# Side-chain swaps in an antibody Fv against a Burkholderia Rieske domain

The starting design is an antibody Fv modelled against a Rieske [2Fe-2S] domain from Burkholderia. All structures and binding effects here are computed estimates that await experimental confirmation.

Target: MSALINLPGVAGGRIDDVPFFNSVSQAIRLLSTYRACTGAGDHGAATVYRGDDGRFRCMFHRRCIELDQTIVYTKKDVRRWLVEWYPRVHEGSQA

Starting design: VH: QVQLVQSGAEVKKPGASVKVSCKASGYTFTRRTLHWVRQAPGQGLEWMGYIQPHFGYAKYNEKFKGKATMTSDTSASTAYMELSSLRSDDTAVYYCARIDISYEAFAYWGQGTTVTVSS VL: DIVMTQSPSTLSASVGDRVTITCKASQSINRYVAWYQQKPGKAPKLLISDASSLVSGVPSRFSGSGSGTEFTLTISSLQPDDFATYFCQQDSSTPFTFGQGTKLEIK

Predicted starting complex, target first:
Amino acid sequence: MSALINLPGVAGGRIDDVPFFNSVSQAIRLLSTYRACTGAGDHGAATVYRGDDGRFRCMFHRRCIELDQTIVYTKKDVRRWLVEWYPRVHEGSQA
Amino acid sequence: QVQLVQSGAEVKKPGASVKVSCKASGYTFTRRTLHWVRQAPGQGLEWMGYIQPHFGYAKYNEKFKGKATMTSDTSASTAYMELSSLRSDDTAVYYCARIDISYEAFAYWGQGTTVTVSS
Amino acid sequence: DIVMTQSPSTLSASVGDRVTITCKASQSINRYVAWYQQKPGKAPKLLISDASSLVSGVPSRFSGSGSGTEFTLTISSLQPDDFATYFCQQDSSTPFTFGQGTKLEIK
């Protein structure tokens, strides 16, 4: 379990008890219980969290560079985003 | 084609403020972070910070906190940077810039906005 | 903050010369260096990312190398269009920082 800090759209900017996921299906199941989850690899991290407005916020980054960010309404849309971006946590630019 | 088009040159007196704009096109404005970089005469480039338009979140280089305020208008696909309490050493060219996903580096730059502060 | 120190500050060279510009980081930054070319009155132009990756459309006479704390930009055979100022930049951590620049002048 980890914590996320400095989060846009969250009062106080913090979500605690953030589990890691190892698959898109696991991420969707975790979001039924947890407010956020993170999938990380050697080449990046994909994070999904629910903001105070109830919408899902999706972020992909490598080190300090954010490569994609969006807000979606449903877990179906979260799944679509994760299918596109989560595999990149294992895929370096030198592949 | 990604384009960043900035507002025109400004001449200001010390103590004034200025607001520089950067209009983006050729990509989904809200999905990408937009950065600001300055270049004072005879000096190198300095990263000032960024705005995340989708989240309305700005991050500043500590050197420019209190000097710069970064905002955006998503309906206009435009980022703004306001400089307050201008001094002569704020004289510089100010660029907006965006990272290219494939290169992970600043591939897209605005043409620059010259701000001259003279006493 | 990570300090990027370029050398030399000014380089005089002739068309056809091989030139090398060096950038040193104040701490290890892996390969996270980009190189830019800037001509007077113009925005910087990205040449190299990740220390050695040549950007599409940049002539093959440009190359980059290095890792850790020392990085180089090399132009194998200088052309008239190459007289400009060159900057390195680290993107390992914020704040992003640039070298002070190297002005490449015609001899």
């Amino acid at each position: 379990m980890s914590a996320l800090i400095n989060l846009p759209g969250v009062a106080g900017g913090r979500i605690d008890d953030v589990p890691f996921f190892n698959s898109v299906s696991q991420a969707i199941r975790l979001l039924s219980t947890y407010r956020a989850c993170t999938g990380a690899g050697d080449h990046g991290a994909a994070t999904v969290y629910r903001g105070d407005d109830g919408r899902f916020r999706c972020m992909f980054h490598r080190r300090c560079i954010e490569l994609d960010q969006t807000i979606v309404y449903t877990k179906k849309d979260v799944r679509r985003w994760l299918v596109e971006w989560y595999p990149r946590v294992h895929e370096g630019s030198q592949a | 084609q990604v384009q960043l088009v900035q507002s025109g040159a400004e001449v200001k007196k010390p103590g004034a403020s200025v607001k520089v704009s950067c209009k983006a096109s050729g990509y989904t404005f809200t999905r990408r972070t937009l950065h600001w970089v300055r270049q004072a005469p005879g000096q190198g480039l300095e990263w000032m910070g960024y705005i995340q338009p989708h989240f309305g979140y700005a991050k500043y280089n500590e050197k420019f906190k209190g000097k710069a305020t970064m905002t955006s208008d998503t309906s206009a696909s435009t980022a703004y940077m306001e400089l307050s309490s201008l001094r002569s050493d704020d004289t510089a060219v100010y660029y907006c810039a965006r990272i290219d996903i494939s290169y992970e580096a600043f591939a897209y730059w605005g043409q620059g906005t010259t701000v001259t502060v003279s006493s | 903050d990570i300090v990027m120190t370029q050398s030399p500050s000014t380089l005089s060279a002739s068309v056809g010369d091989r030139v090398t510009i060096t950038c040193k980081a104040s701490q290890s930054i892996n390969r996270y260096v980009a190189w830019y070319q800037q001509k007077p009155g113009k925005a910087p132009k990205l040449l190299i990312s990740d220390a050695s990756s040549l950007v599409s459309g940049v002539p093959s006479r440009f190359s980059g190398s290095g890792s850790g704390t020392e990085f180089t930009l090399t132009i194998s055979s200088l052309q008239p269009d190459d007289f400009a100022t060159y900057f390195c930049q680290q993107d390992s951590s914020t704040p992003f920082t640039f070298g002070q620049g190297t002005k490449l002048e015609i001899k």

Numbering is sequential along each chain. Binder residues carry VH or VL, and all others belong to the target.

The Fv sits mainly on the strands and connecting loop from R57 to I71. VH R31 and VH R32 form salt bridges with D68, while VH F55 lies against a patch around M59. VH E104 pairs with R62 and R63, and VL D91 with R63. Each candidate is compared with the reference, the best design so far.

## VH Q52T and VH Y57I

Q: Is complex formation favoured or disfavoured by VH Q52T with VH Y57I?

A: Strongly disfavoured, in the prediction. In the reference, VH Q52 hydrogen-bonds to E66 and Q69, and VH Y57 rests on P8. Shorter, branched replacements may not reach these partners, but the candidate cannot be placed reliably.

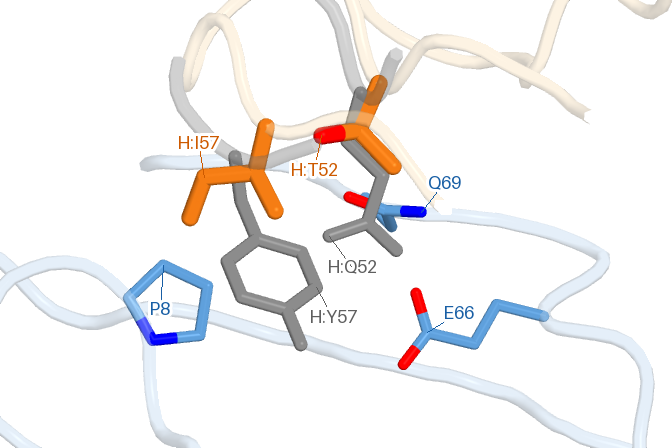
VH Q52T and VH Y57I near P8, E66 and Q69, with old side chains gray, new ones orange and target residues blue. The close-ups each come from a single predicted structure, whose polar contacts are dashed; the discussion ignores those that don't recur across predictions.

## VH R32L and VL S92R

Q: Is it true, as my colleague thinks, that VH R32L with VL S92R weakens binding?

A: Yes, predicted binding is far poorer, with no dependable pose. Leucine cannot keep the salt bridge to D68, and VL R92 may bring positive charge close to R63. Either swap could be responsible.

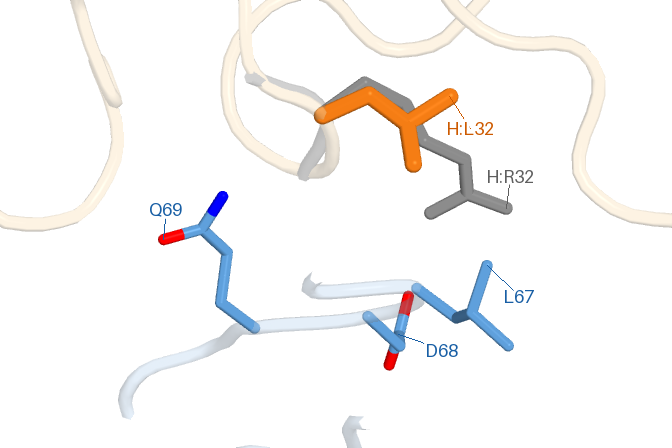
VH R32L laid onto the reference pose, beside L67, D68 and Q69.

## VH Q52M and VH S102D

Q: VH Q52M with VH S102D: keep or toss, binding-wise?

A: Keep; computed binding improves, and both swaps enter the reference. Methionine trades hydrogen bonds for packing against E66 and Q69, and VH F55 gains contact with T70. VH 102 has no stable partner before or after, though its new charge could contribute at a distance.

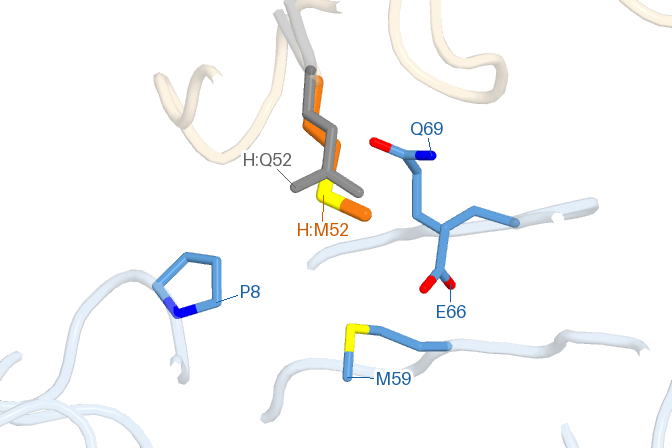
VH Q52M among P8, M59, E66 and Q69.

## VH R31W

Q: Would you expect VH R31W to help this binder engage the target?

A: No, it is expected to hinder engagement severely, and no convincing pose emerges. In the current reference, VH R31 pairs with both D68 and E84. A bulky, neutral indole cannot replace those salt bridges.

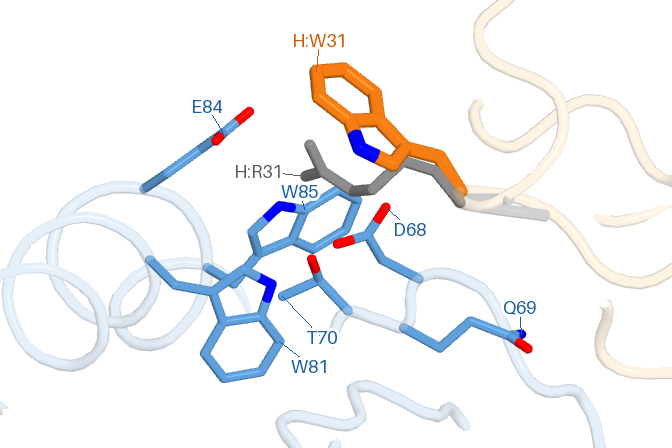
VH R31W laid onto the reference pose, near D68, Q69 and E84.

## VH M52A and VH H54N

Q: If I introduce VH M52A and VH H54N, what happens to binding?

A: Predicted binding decreases. Alanine leaves E66 and only grazes Q69, and VH T33 loses its hydrogen bond to Q69. Asparagine stays against I71 and bonds to the Q69 backbone, apparently too little to offset the losses.

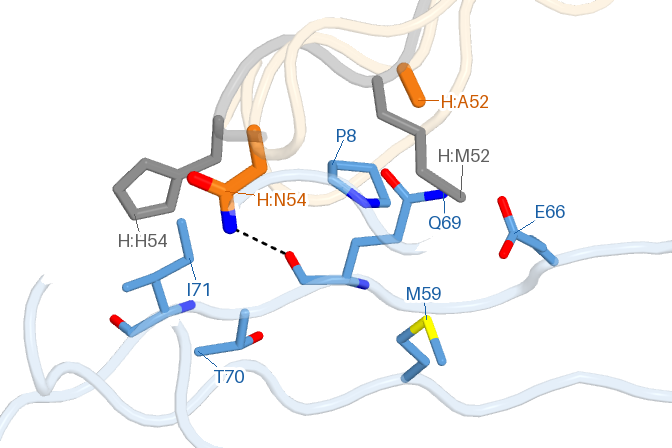
VH M52A and VH H54N beside E66, Q69 and I71.

## VH R31K

Q: Does VH R31K favour or disfavour complex formation?

A: It disfavours it in the model. Lysine keeps the D68 salt bridge and the backbone bond to Q69, and adds a hydrogen bond to T70, but loses E84. Arginine's broad charged tip seems better able to span both acids.

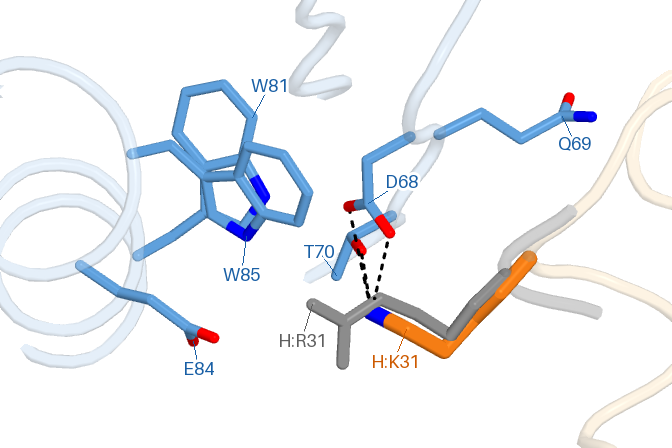
VH R31K with D68, Q69, T70 and E84.

## VH T30V and VH I101Y

Q: My colleague suspects that VH T30V with VH I101Y binds more poorly. Do you agree?

A: No, predicted binding is comparable, and the reference stays. Tyrosine retains L67, reaches W85 and hydrogen-bonds to R62 and R88, while VH 30 merely brushes Q69 either way. The contacts do not explain why these additions bring no gain.

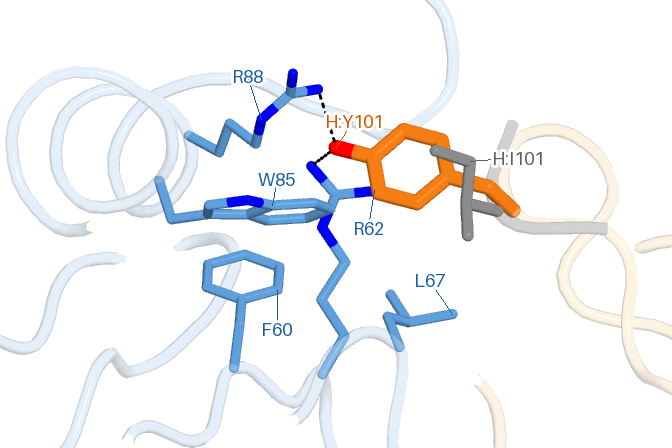
VH I101Y among R62, L67, W85 and R88.

## VH T33D and VH I99L

Q: Keep or toss VH T33D with VH I99L?

A: Toss; computed binding worsens greatly, and the pose is uncertain. In the reference, VH T33 hydrogen-bonds to Q69 and VH I99 sits against I65. Aspartate might be repelled by nearby E66, or leucine's different branching might fit I65 poorly.

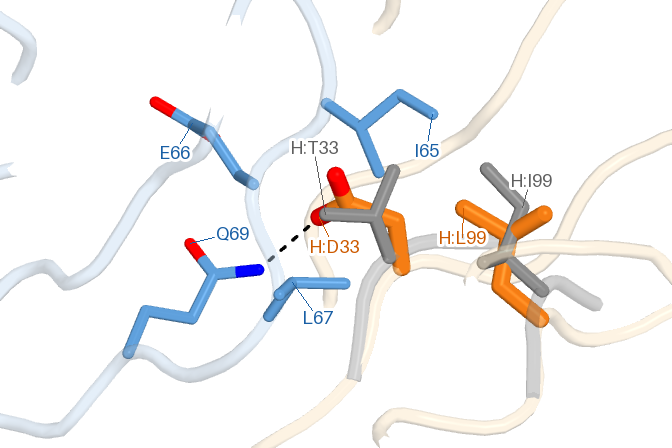
VH T33D and VH I99L near I65, E66, L67 and Q69.

## VH F55L

Q: Should VH F55L help engagement?

A: No, it is predicted to hinder it. Phenylalanine covers P8, R57, M59, Q69, T70 and I71, whereas leucine holds only P8. This broad patch appears to need the ring's reach and flat face.

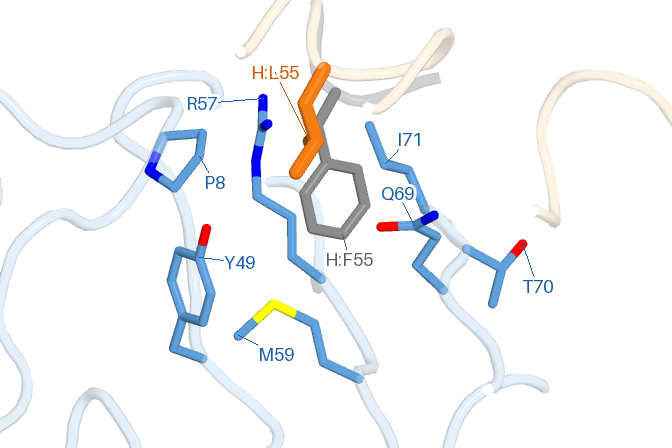
VH F55L with P8, R57, M59, Q69 and I71.

## VH H54A

Q: What happens to binding if I introduce VH H54A?

A: Modelled binding increases, and the swap joins the reference. Histidine leans on I71, while alanine only skims Q69 and I71. VH R31 gains a backbone hydrogen bond to Q69, and VH F55 loses T70. A smaller side chain may let the loops settle or avoid burying a polar ring.

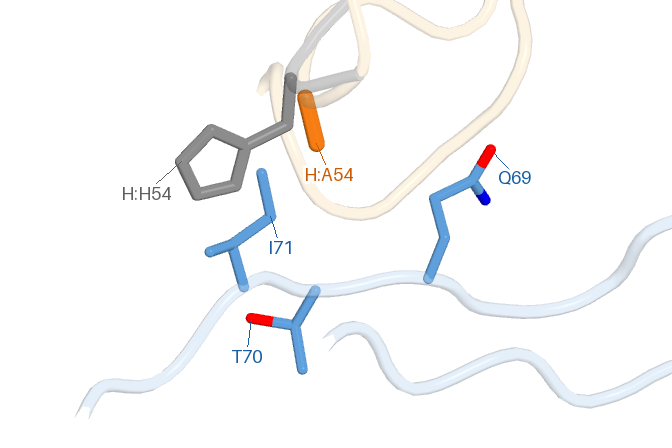
VH H54A beside Q69, T70 and I71.

## VH E104D and VL T94L

Q: Is the complex favoured or disfavoured by VH E104D with VL T94L?

A: Favoured, as computed, so both are carried forward. Aspartate keeps the R62 salt bridge, gives up R63 and shifts its packing from L67 to I65. Leucine offers C64 a more hydrophobic neighbour than threonine. VH Y50 also settles against E66, and VH A54 against Q69. Neither swap can claim the gain alone.

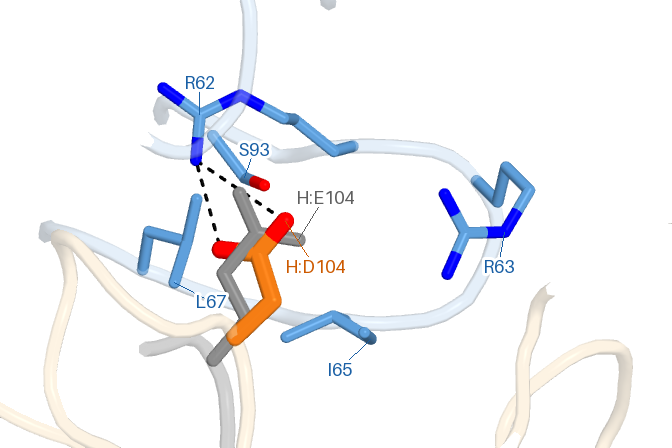
VH E104D among R62, R63, I65 and L67.

## VL Y32F and VL F96W

Q: Does VL Y32F with VL F96W bind more poorly, as my colleague believes?

A: Yes, far more poorly in the prediction. VL F32 still lies against R63, but VL W96 loses C64 while keeping I65. The bridge from VH R31 to E84 disappears, although VH D104 gains one to R63. The larger ring may shift the interface, and the missing hydroxyl could also matter.

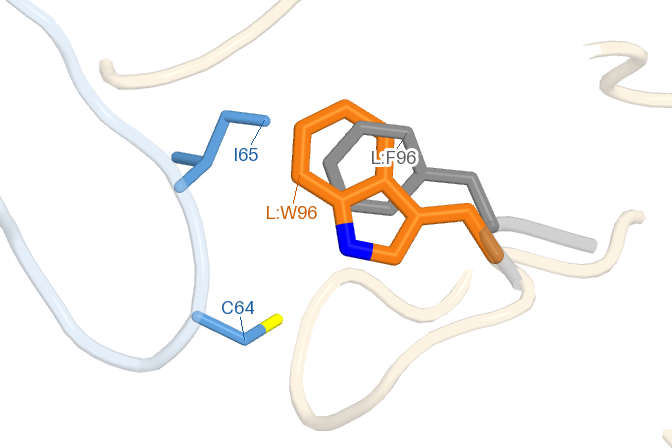
VL F96W beside C64 and I65.

## VH R32P and VH Y57G

Q: VH R32P with VH Y57G: keep or toss?

A: Toss; predicted binding falls sharply. Proline forfeits the D68 salt bridge, and glycine leaves P8 uncovered. VH T33 moves from Q69 to E66, suggesting that rigid proline or flexible glycine also reshapes the loops.

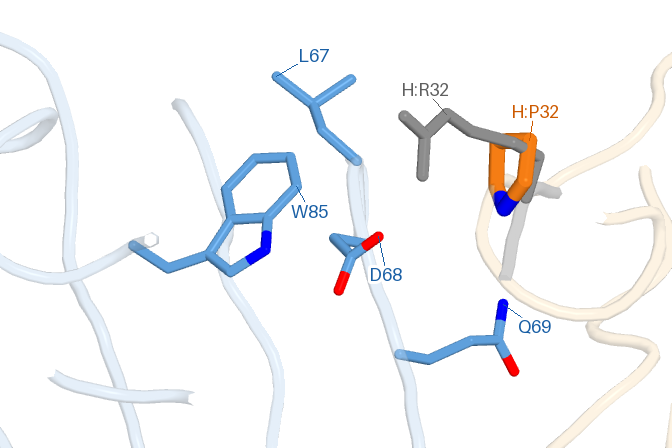
VH R32P near L67, D68, Q69 and W85.

## VH D104R and VL S49G

Q: Would you expect VH D104R with VL S49G to help?

A: No, modelled engagement is much weaker. The salt bridge to R62 gives way to adjacent positive charges, which probably outweigh a new hydrogen bond to the H43 backbone. Framework position VL 49 makes no lasting target contact in either form, but an indirect effect remains possible.

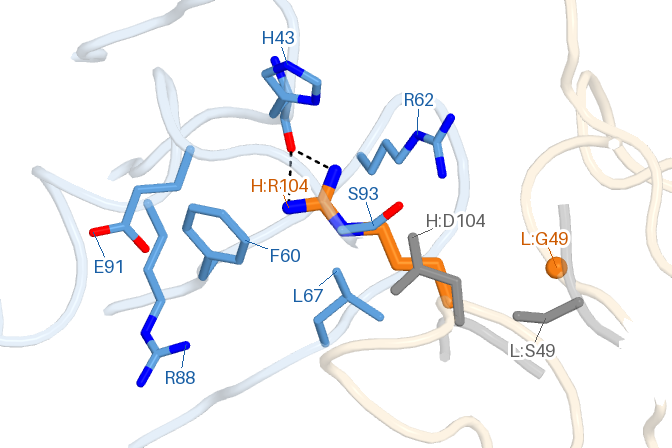
VH D104R and VL S49G with H43, R62 and L67.

## VH D104E and VL L94S

Q: Suppose I introduce VH D104E and VL L94S. What happens to binding?

A: It is predicted to decrease. Glutamate again bridges to both R62 and R63 but leaves I65, and serine scarcely reaches C64. The extra salt bridge apparently does not repay the lost packing, though the two positions are again changed together.

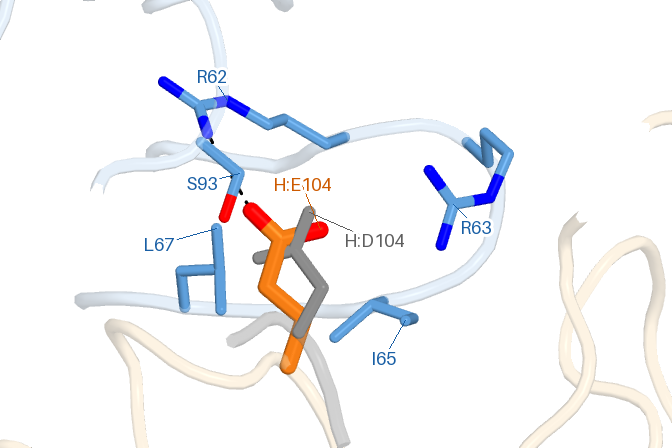
VH D104E among R62, R63, I65, L67 and S93.

## VL S53R and VL D91T

Q: Is complex formation favoured or disfavoured by VL S53R with VL D91T?

A: Neither; predicted formation is about the same, and the reference stands. Threonine keeps the backbone hydrogen bond to R63 but loses the salt bridge and the I65 contact. Arginine newly reaches S93, Q94 and A95, so gain and loss may cancel.

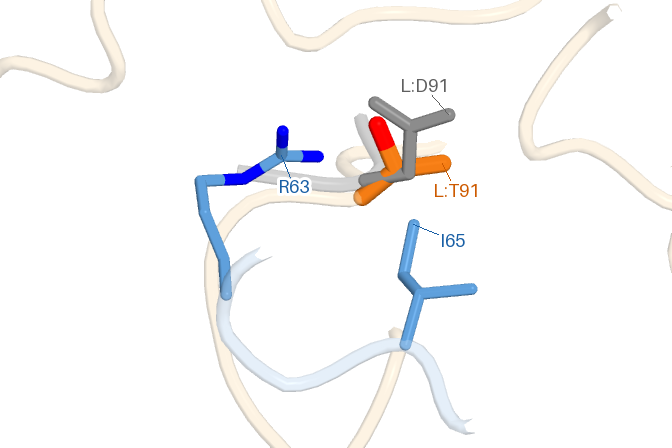
VL D91T beside R63 and I65.

## What this target wants from a binder

The highest-ranked design carries VH Q52M, VH H54A, VH S102D, VH E104D and VL T94L. It is predicted to bind far better than the start, with a confidently modelled interface.

Final design: VH: QVQLVQSGAEVKKPGASVKVSCKASGYTFTRRTLHWVRQAPGQGLEWMGYIMPAFGYAKYNEKFKGKATMTSDTSASTAYMELSSLRSDDTAVYYCARIDIDYDAFAYWGQGTTVTVSS VL: DIVMTQSPSTLSASVGDRVTITCKASQSINRYVAWYQQKPGKAPKLLISDASSLVSGVPSRFSGSGSGTEFTLTISSLQPDDFATYFCQQDSSLPFTFGQGTKLEIK

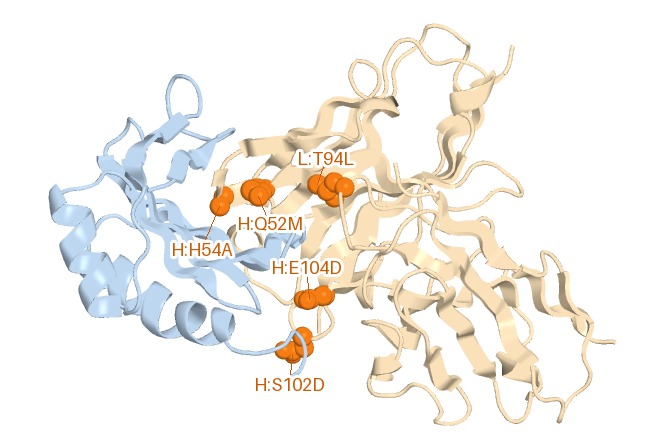
The final complex, with the target pale blue, the binder pale orange and side chains that differ from the start as orange spheres.

The predictions favour matched charges: arginine at VH 31 for D68 and E84, arginine at VH 32 for D68, and an acid at VH 104 for R62. VL D91 pairs with R63, but may be replaceable when contacts are added elsewhere.

For packing, they favour phenylalanine at VH 55 beside a small alanine at VH 54, each supported by a single swap. Paired swaps suggest methionine at VH 52 against E66 and Q69, and aspartate at VH 104 together with leucine at VL 94 over I65 and C64. They also support retaining VH T33, VH Y57, VH I99, VL Y32 and VL F96.

The predictions argue against positive charge beside R62, lysine or tryptophan at VH 31, and trimming the aromatic cover over P8 and M59. Extra hydrogen bonds or salt bridges alone do not ensure better computed binding.